The target is the SAP domain-containing protein from Attini: METLGQIGPVADKIRTSSRPAVYALYRLIFEKEGDRTSRRQLRGFRGFDFNDASDEYGGKLEYAAVFSIGDLTSMCNILGLDYTGSKEELRQRIIRALMNIGT
The starting binder, a nanobody numbered sequentially along its chain: QVQLQESGGGLVQAGGSLRLSCAASGSIGSADRIGWYRQAPGKLRELVAAIFDSGSKLYADSVKGRFTISRDNAKNTVYLQMNSLKAEDTAVYYCNAASSYGGRFIRYWGQGTQVTVSS

Everything said here about structure and binding is computed from models of the two proteins together, and none of it has been measured in a laboratory.

Round 1 makes one substitution in the starting nanobody, F52R, and the variant comes out far behind in the prediction. Phe52 sits in CDR2, where its ring packs against the target's Glu31 and Lys32, two neighbors in a loop. The model of the variant is too uncertain to show where Arg52 goes. A likely reason for the drop is that a nonpolar ring is lost and a positive charge arrives close to Lys32, which carries the same charge. The starting design stays the current lead.

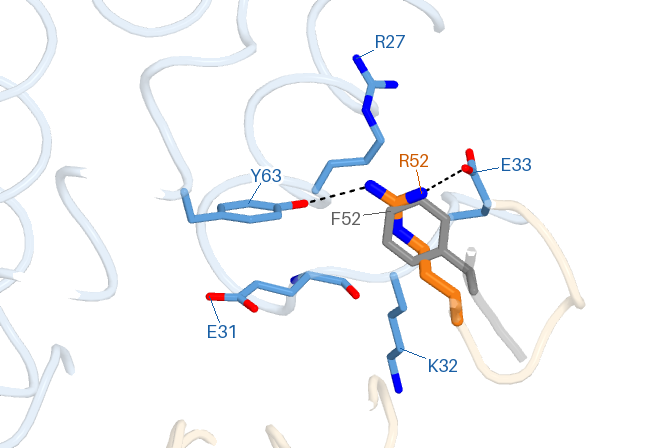
Close-up of F52R, with the old side chain in gray, the new one in orange and the target's Arg27, Glu31, Lys32, Glu33 and Tyr63 in blue. Only one of the repeated predictions is pictured each time, with dashes for its possible hydrogen bonds; some don't hold up in repeat predictions, and the text doesn't count them.

Round 2 pairs F52P in CDR2 with S100A in CDR3. Together they are predicted to be deleterious, and the lead is unchanged. Phe52 is the residue resting on the target's Glu31 and Lys32, while Ser100 only grazes the target's Phe30 and Lys32. Neither new residue can be placed reliably. Proline is much smaller than phenylalanine and has no aromatic ring, so lost contact at position 52 may explain the result, but the pair was tested together and the blame can't be divided.

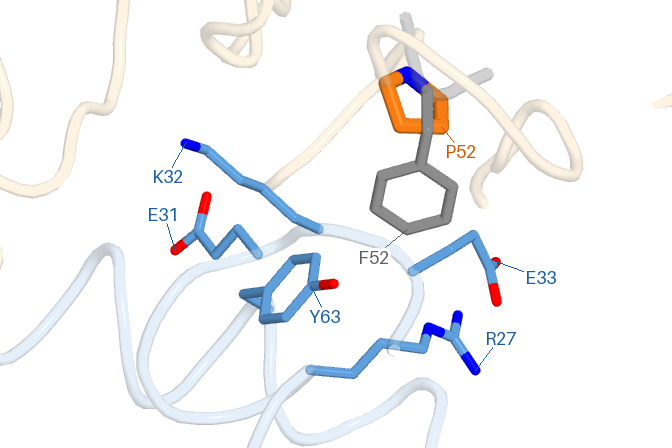
Close-up of F52P beside the target's Arg27, Glu31, Lys32, Glu33 and Tyr63.

Round 3 tries R107K in CDR3, and the variant is predicted to bind more weakly. In the lead, Arg107 forms a salt bridge with the target's Glu31 and packs on its Gly59, although it also lies near Lys60, a like charge. Lysine keeps the positive charge, yet the model gives no dependable view of its contacts. The inference is that charge alone is not enough here, and that arginine's larger charged group suits the site better. Arg107 stays.

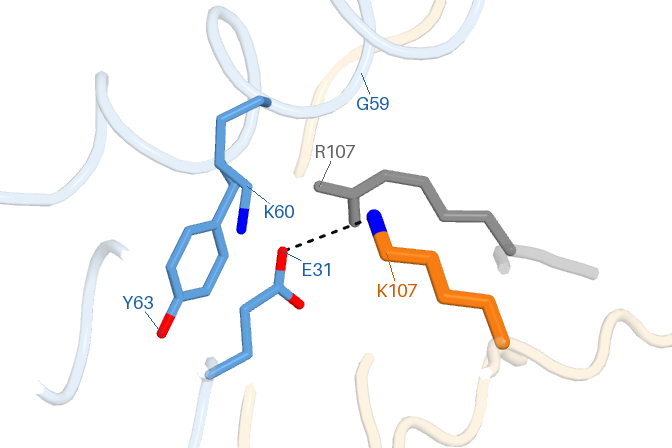
Close-up of R107K with the target's Glu31, Gly59, Lys60 and Tyr63.

Round 4 returns to CDR2 with F52I. Predicted affinity falls, and the lead holds. Isoleucine is nonpolar, like the phenylalanine it replaces, but it is smaller and has no ring. What it touches can't be read from the model. Since greasiness is kept and the outcome is still worse, the size or aromatic character of Phe52 probably matters to its packing on the target's Glu31 and Lys32.

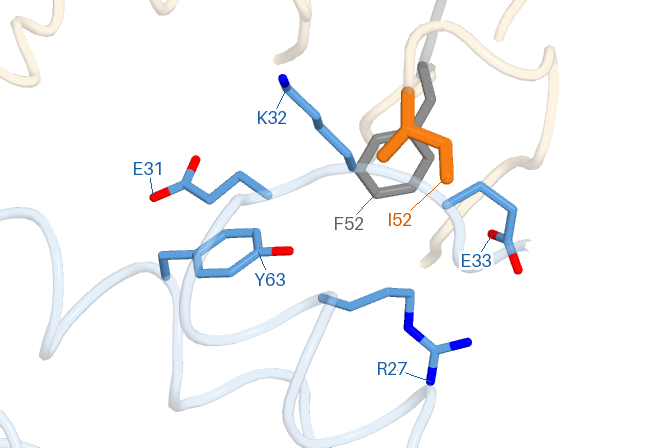
Close-up of F52I, laid onto the earlier design's pose, with the target's Arg27, Glu31, Lys32, Glu33 and Tyr63.

Round 5 combines R33G in CDR1 with F105Y in CDR3, and the result is expected to be a much weaker binder. Both original residues meet the target's Glu31: Arg33 packs on it and forms a salt bridge, and Phe105 packs on it too. The new contacts are unresolved. Glycine has no side chain with which to replace arginine's charge or bulk, which plausibly accounts for part of the loss. How much F105Y adds is unknown, and neither substitution is kept.

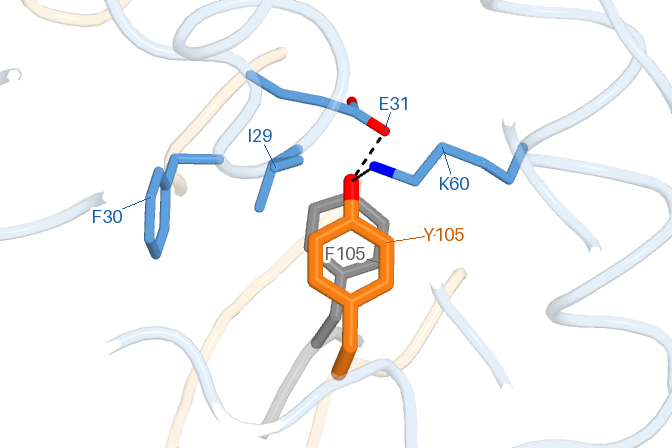
Close-up of F105Y with the target's Ile29, Phe30, Glu31 and Lys60.

Round 6 makes the substitution L58N in CDR2. It is predicted to be deleterious, so Leu58 remains. That leucine packs on the target's Val66, a nonpolar residue in a helix. Asparagine is close to leucine in size but polar, and its position in the complex is not modeled with any certainty. A polar group facing a nonpolar patch is the probable cause.

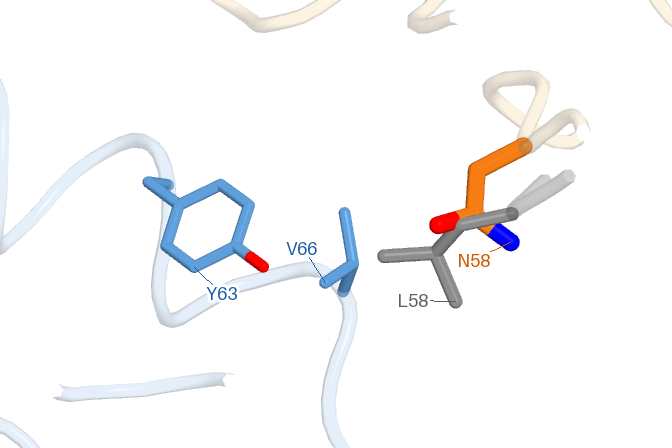
Close-up of L58N with the target's Tyr63 and Val66.

Round 7 joins F52Y in CDR2 to R107L in CDR3, and the pair comes out behind in the prediction. Tyrosine keeps the ring of Phe52 and adds a hydroxyl. Leucine removes the charge that lets Arg107 form a salt bridge with the target's Glu31. The model can't say where either new side chain settles. Losing that charge is a reasonable suspect, but with both positions altered, the effect of F52Y on its own stays open. The lead is still the starting design.

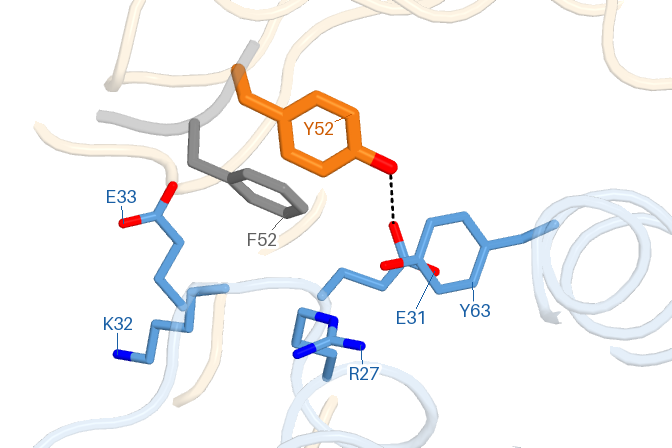
Close-up of F52Y with the target's Arg27, Glu31, Lys32, Glu33 and Tyr63.

Round 8 tests S54R in CDR2 with R107N in CDR3, and the combination is predicted to be neutral. Ser54 barely reaches the target's Glu33. Arg54 packs on that residue, forms a salt bridge with it and hydrogen-bonds to the backbone of the target's Gly34, while its own backbone also hydrogen-bonds to Glu33. On the other side of the ledger, Asn107 has no lasting contact with the target, so the salt bridge to Glu31 is gone. Elsewhere, the binder's Phe52 now packs on the target's Tyr63 and its Leu58 on the target's Phe67, but its Asp53 comes near Glu33, a like charge. One salt bridge gained and one lost may roughly cancel. With no advantage predicted, neither substitution is carried forward.

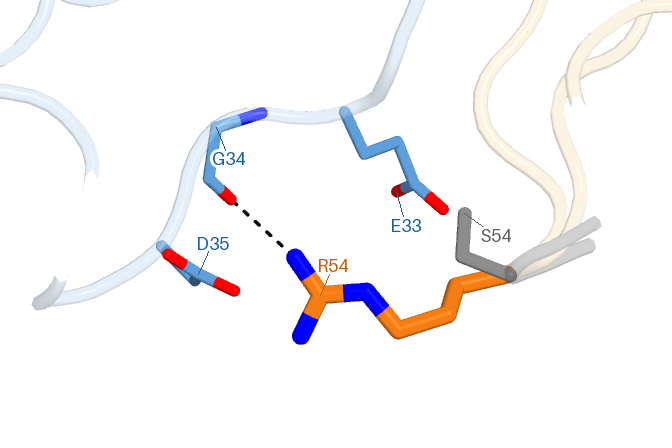
Close-up of S54R with the target's Glu33, Gly34 and Asp35.

Round 9 places F105Y and R107K together in CDR3. The double variant is predicted to bind far more weakly. In the lead, Phe105 packs on the target's Glu31, and Arg107 forms a salt bridge with the same residue. The replacements have no trustworthy placement. R107K alone was already predicted to be worse, and this pair drops further, which hints that Tyr105 doesn't help. Its added hydroxyl, close to an acidic residue, may be less welcome than a plain ring. The lead keeps both original residues.

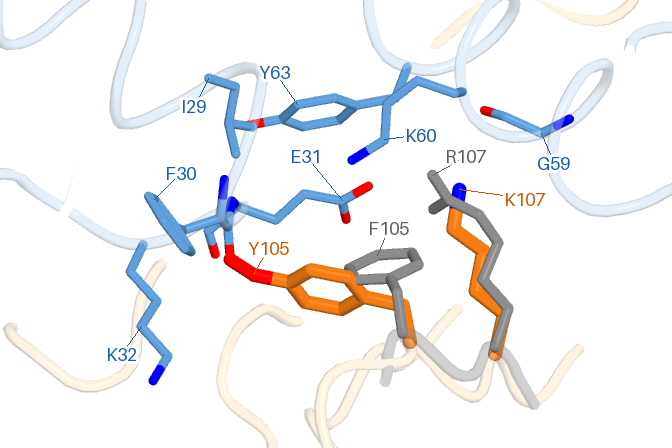
Close-up of F105Y and R107K with the target's Ile29, Phe30, Glu31, Lys32, Gly59, Lys60 and Tyr63.

Round 10 makes the substitution A98T, at the start of CDR3. It comes out far ahead in the prediction and becomes the current lead. The contacts don't explain why: Ala98 only brushes the target's Glu31, and Thr98 does the same. Threonine is larger and carries a hydroxyl, so an effect within the binder's own loop is possible, but the model doesn't demonstrate one. From here on, Thr98 is part of the lead.

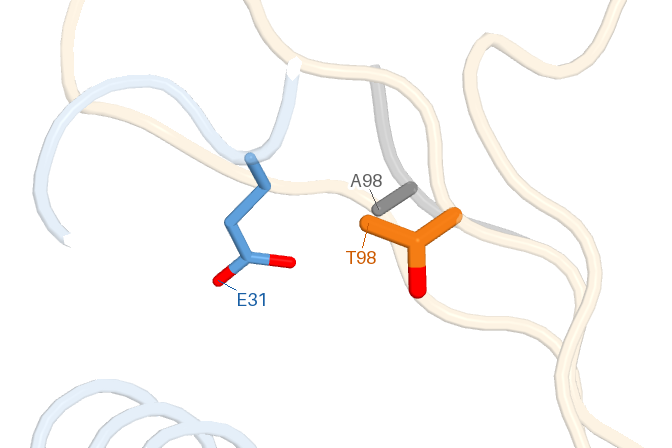
Close-up of A98T with the target's Glu31.

Round 11 puts F52I into this new lead, and it is expected to be a much weaker binder. Phe52 now has a broader footprint than in the starting design, packing on the target's Arg27, Glu31, Lys32 and Glu33. Isoleucine's own contacts are again unclear. As before, a smaller side chain without a ring probably can't cover the same ground. The predicted penalty is larger than when this substitution was made in the starting design, and Phe52 stays.

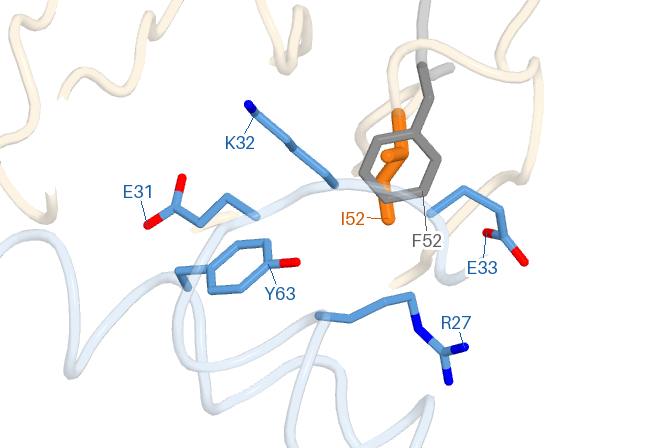
Close-up of F52I in the Thr98 lead, with the target's Arg27, Glu31, Lys32, Glu33 and Tyr63.

Round 12 tries L58Y in CDR2, and predicted affinity falls sharply. This time the contacts are visible, and they give little warning: Tyr58 packs on the target's Val66 just as Leu58 does, and the binder's Thr98 even gains packing on the target's Glu31. The listed contacts therefore don't account for the drop. Tyrosine is bulkier than leucine and has a polar hydroxyl, so a poorer fit on this nonpolar patch is a fair guess. Leu58 is retained.

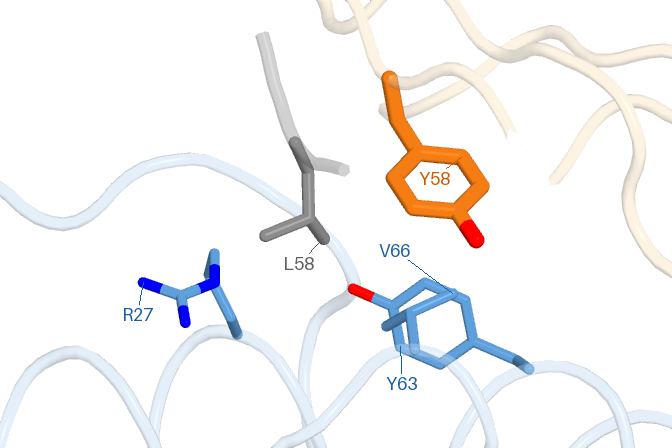
Close-up of L58Y with the target's Arg27, Tyr63 and Val66.

Round 13 makes the substitution S56G, also in CDR2, and it is predicted to be beneficial. Ser56 packs on the target's Glu33, whereas Gly56, with no side chain, hardly meets it. The design thus improves in the prediction while giving up a contact, which the interface alone can't explain. The serine's packing was perhaps worth little. Gly56 joins Thr98 in the current lead.

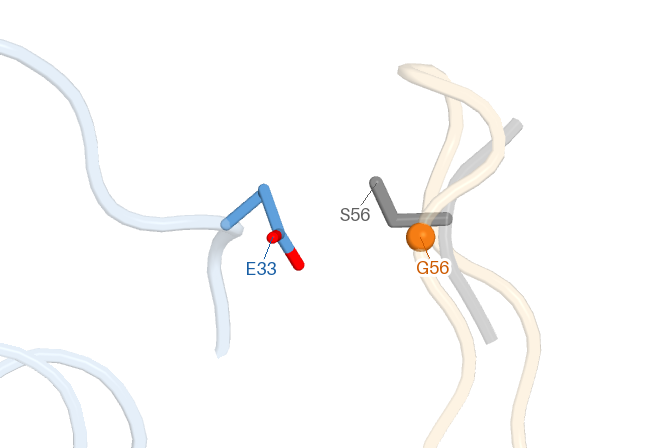
Close-up of S56G with the target's Glu33.

Round 14 combines L58M in CDR2 with S100A in CDR3, and the pair is predicted to bind more tightly. Leu58 packs only on the target's Val66, but Met58 reaches Arg27, Tyr63, Val66 and Phe67. Meanwhile, Ser100 gives up a side-chain hydrogen bond to the backbone of the target's Phe30, leaving Ala100 with only slight contact with Phe30 and Lys32. The binder's Phe52 also stops packing on Glu31. Methionine's long, flexible, nonpolar side chain is the likelier source of the gain, though the two substitutions were never separated. Both enter the lead.

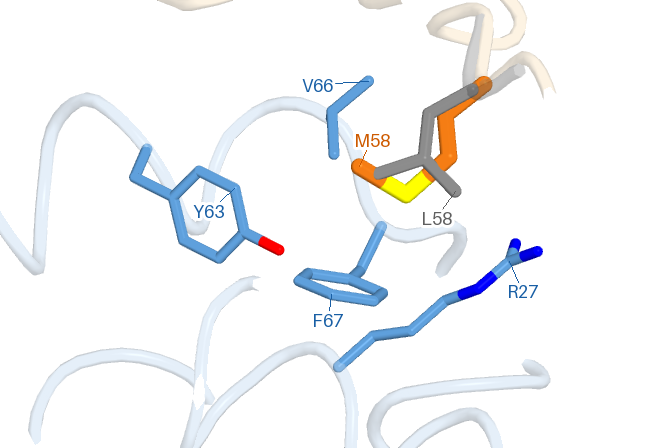
Close-up of L58M with the target's Arg27, Tyr63, Val66 and Phe67.

Round 15 tests D32N in CDR1, and the prediction barely moves. Asp32 packs on the target's Lys32. Asn32 still does, and its side chain adds a hydrogen bond to the backbone of the target's Phe30. Other contacts shift both ways. The binder's Arg33 and Phe52 gain packing on Glu31, and its Gly103 forms a backbone-to-backbone hydrogen bond with Asp49. In exchange, Leu47 loses a bond of that kind with Glu62, Met58 no longer packs on Tyr63, and Ala60 leaves Val66. Asparagine also gives up a negative charge beside a lysine, so gains and losses may balance. The lead keeps Asp32.

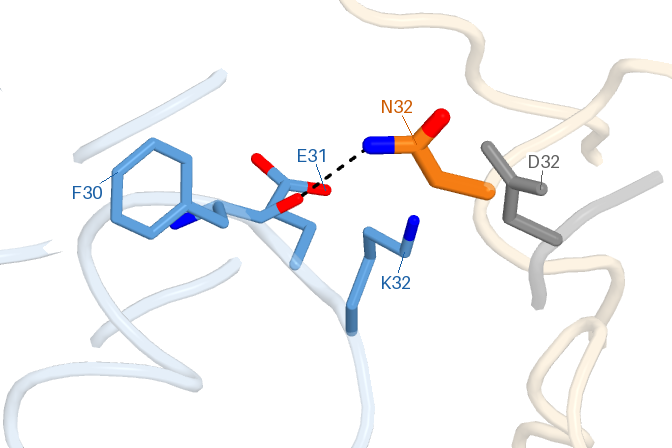
Close-up of D32N with the target's Phe30, Glu31 and Lys32.

Round 16 brings R33L in CDR1 together with S99N in CDR3. The result is expected to be a stronger binder and becomes the current lead. Arg33 forms a salt bridge with the target's Glu31 and packs on Tyr63; Leu33 loses the first contact and keeps the second. Position 99 has no stable contact with the target either before or after. Elsewhere, the binder's Tyr37 now packs on Tyr63, and its Ala100 on Lys32. A nonpolar side chain may suit the aromatic Tyr63 well enough to make up for the lost charge pair, but S99N came along and its share is unknown.

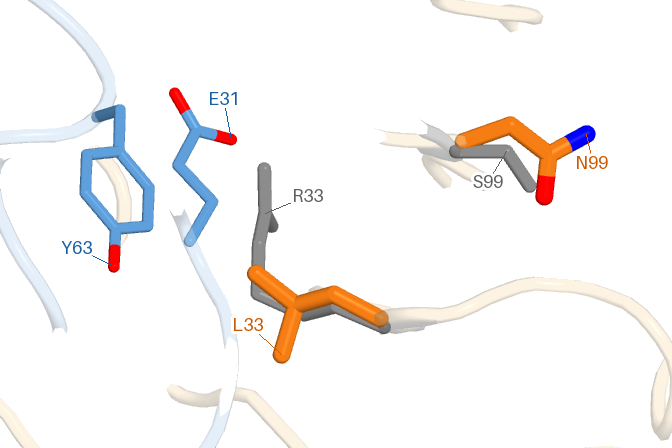
Close-up of R33L and S99N with the target's Glu31 and Tyr63.

Round 17 makes the substitution F105W in CDR3, and it is predicted to be neutral. Phe105 packs on the target's Phe30, Glu31 and Lys60. Trp105 keeps Glu31 and Lys60, exchanges Phe30 for Phe48 and Phe50, and coincides with the loss of Ala100's packing on Lys32. Both side chains are large, aromatic and mostly nonpolar, which probably explains why the swap costs little and gains little. Phe105 remains in the lead.

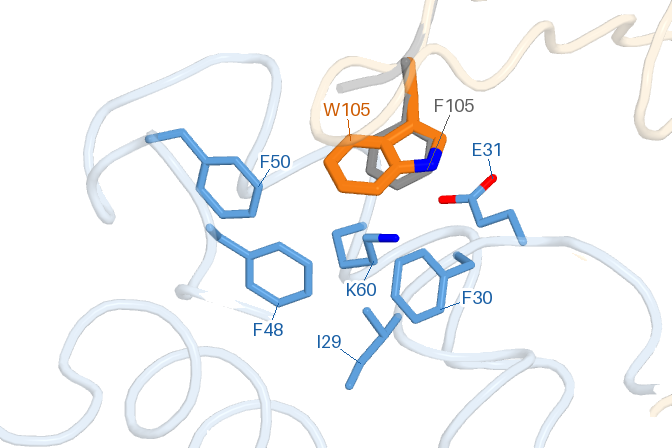
Close-up of F105W with the target's Ile29, Phe30, Glu31, Phe48, Phe50 and Lys60.

Round 18 pairs D32I in CDR1 with M58W in CDR2, and the variant falls far behind in the prediction. Ile32 actually gains packing, on the target's Glu31 and Lys32, where Asp32 only skims Lys32. Trp58, however, keeps just Val66 of the four residues Met58 covers, losing Arg27, Tyr63 and Phe67. The binder's Arg104 picks up a salt bridge with Glu56 and its Arg107 packs on Gly59, but Tyr37 loses Tyr63, Leu47 its backbone bond with Glu62, and Ala60 its packing on Val66. A rigid, bulky ring at position 58 may fit poorly, though D32I could also contribute. Neither substitution is kept.

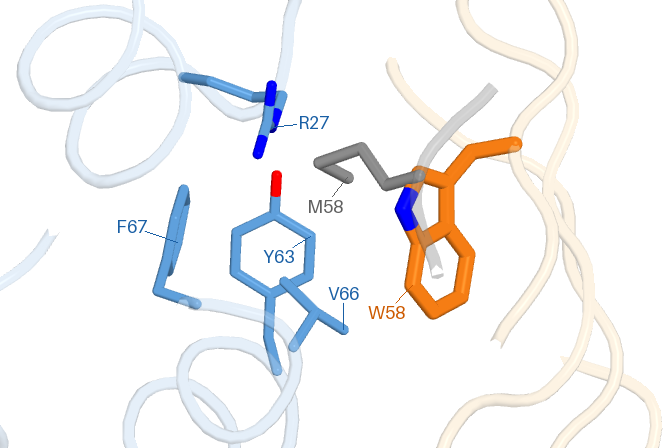
Close-up of M58W with the target's Arg27, Tyr63, Val66 and Phe67.

The best design overall is therefore the lead from round 16, which carries R33L, S56G, L58M, A98T, S99N and S100A and is predicted to bind far more tightly than the starting nanobody: QVQLQESGGGLVQAGGSLRLSCAASGSIGSADLIGWYRQAPGKLRELVAAIFDSGGKMYADSVKGRFTISRDNAKNTVYLQMNSLKAEDTAVYYCNATNAYGGRFIRYWGQGTQVTVSS

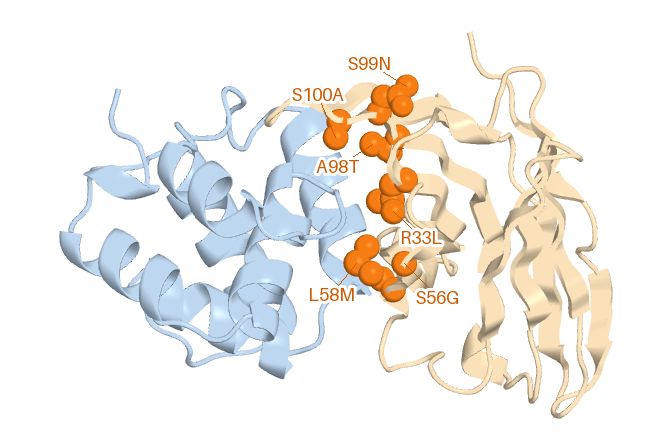
The whole final complex, with the target in pale blue, the binder in pale orange and the side chains that differ from the start as orange spheres.

What does this target want from a binder? The predictions favor a large aromatic side chain at position 52, lying across the target's Arg27, Glu31, Lys32 and Glu33. Arginine and isoleucine each fare worse there on their own, and proline does so alongside another change. Tyrosine was tried only with the loss of Arg107, so it remains unsettled.

Position 58 faces a mostly nonpolar patch around Tyr63, Val66 and Phe67. The predictions favor a slim, flexible, nonpolar side chain, with methionine ahead of leucine, though methionine arrived with S100A. Polar asparagine and bulky tyrosine are best avoided, and tryptophan looks poor too, in a pair. Nearby, Leu33, Tyr37 and Leu47 all pack on Tyr63. Leucine at 33 is favored over arginine, with the caveat that S99N came with it, while glycine did badly in company with F105Y.

Position 107 calls for arginine, which pairs with Glu31. Lysine is predicted to be worse even though it has the same charge, and the variants without that charge never came out ahead. Position 105 accepts phenylalanine or tryptophan about equally, while tyrosine appears only in pairs that did badly. In the framework, Arg45 holds a salt bridge with Glu62 and was never varied.

Small changes count as well. Thr98 and Gly56 are both favored for reasons the contacts don't reveal, a reminder that a longer list of contacts doesn't always mean a better predicted binder.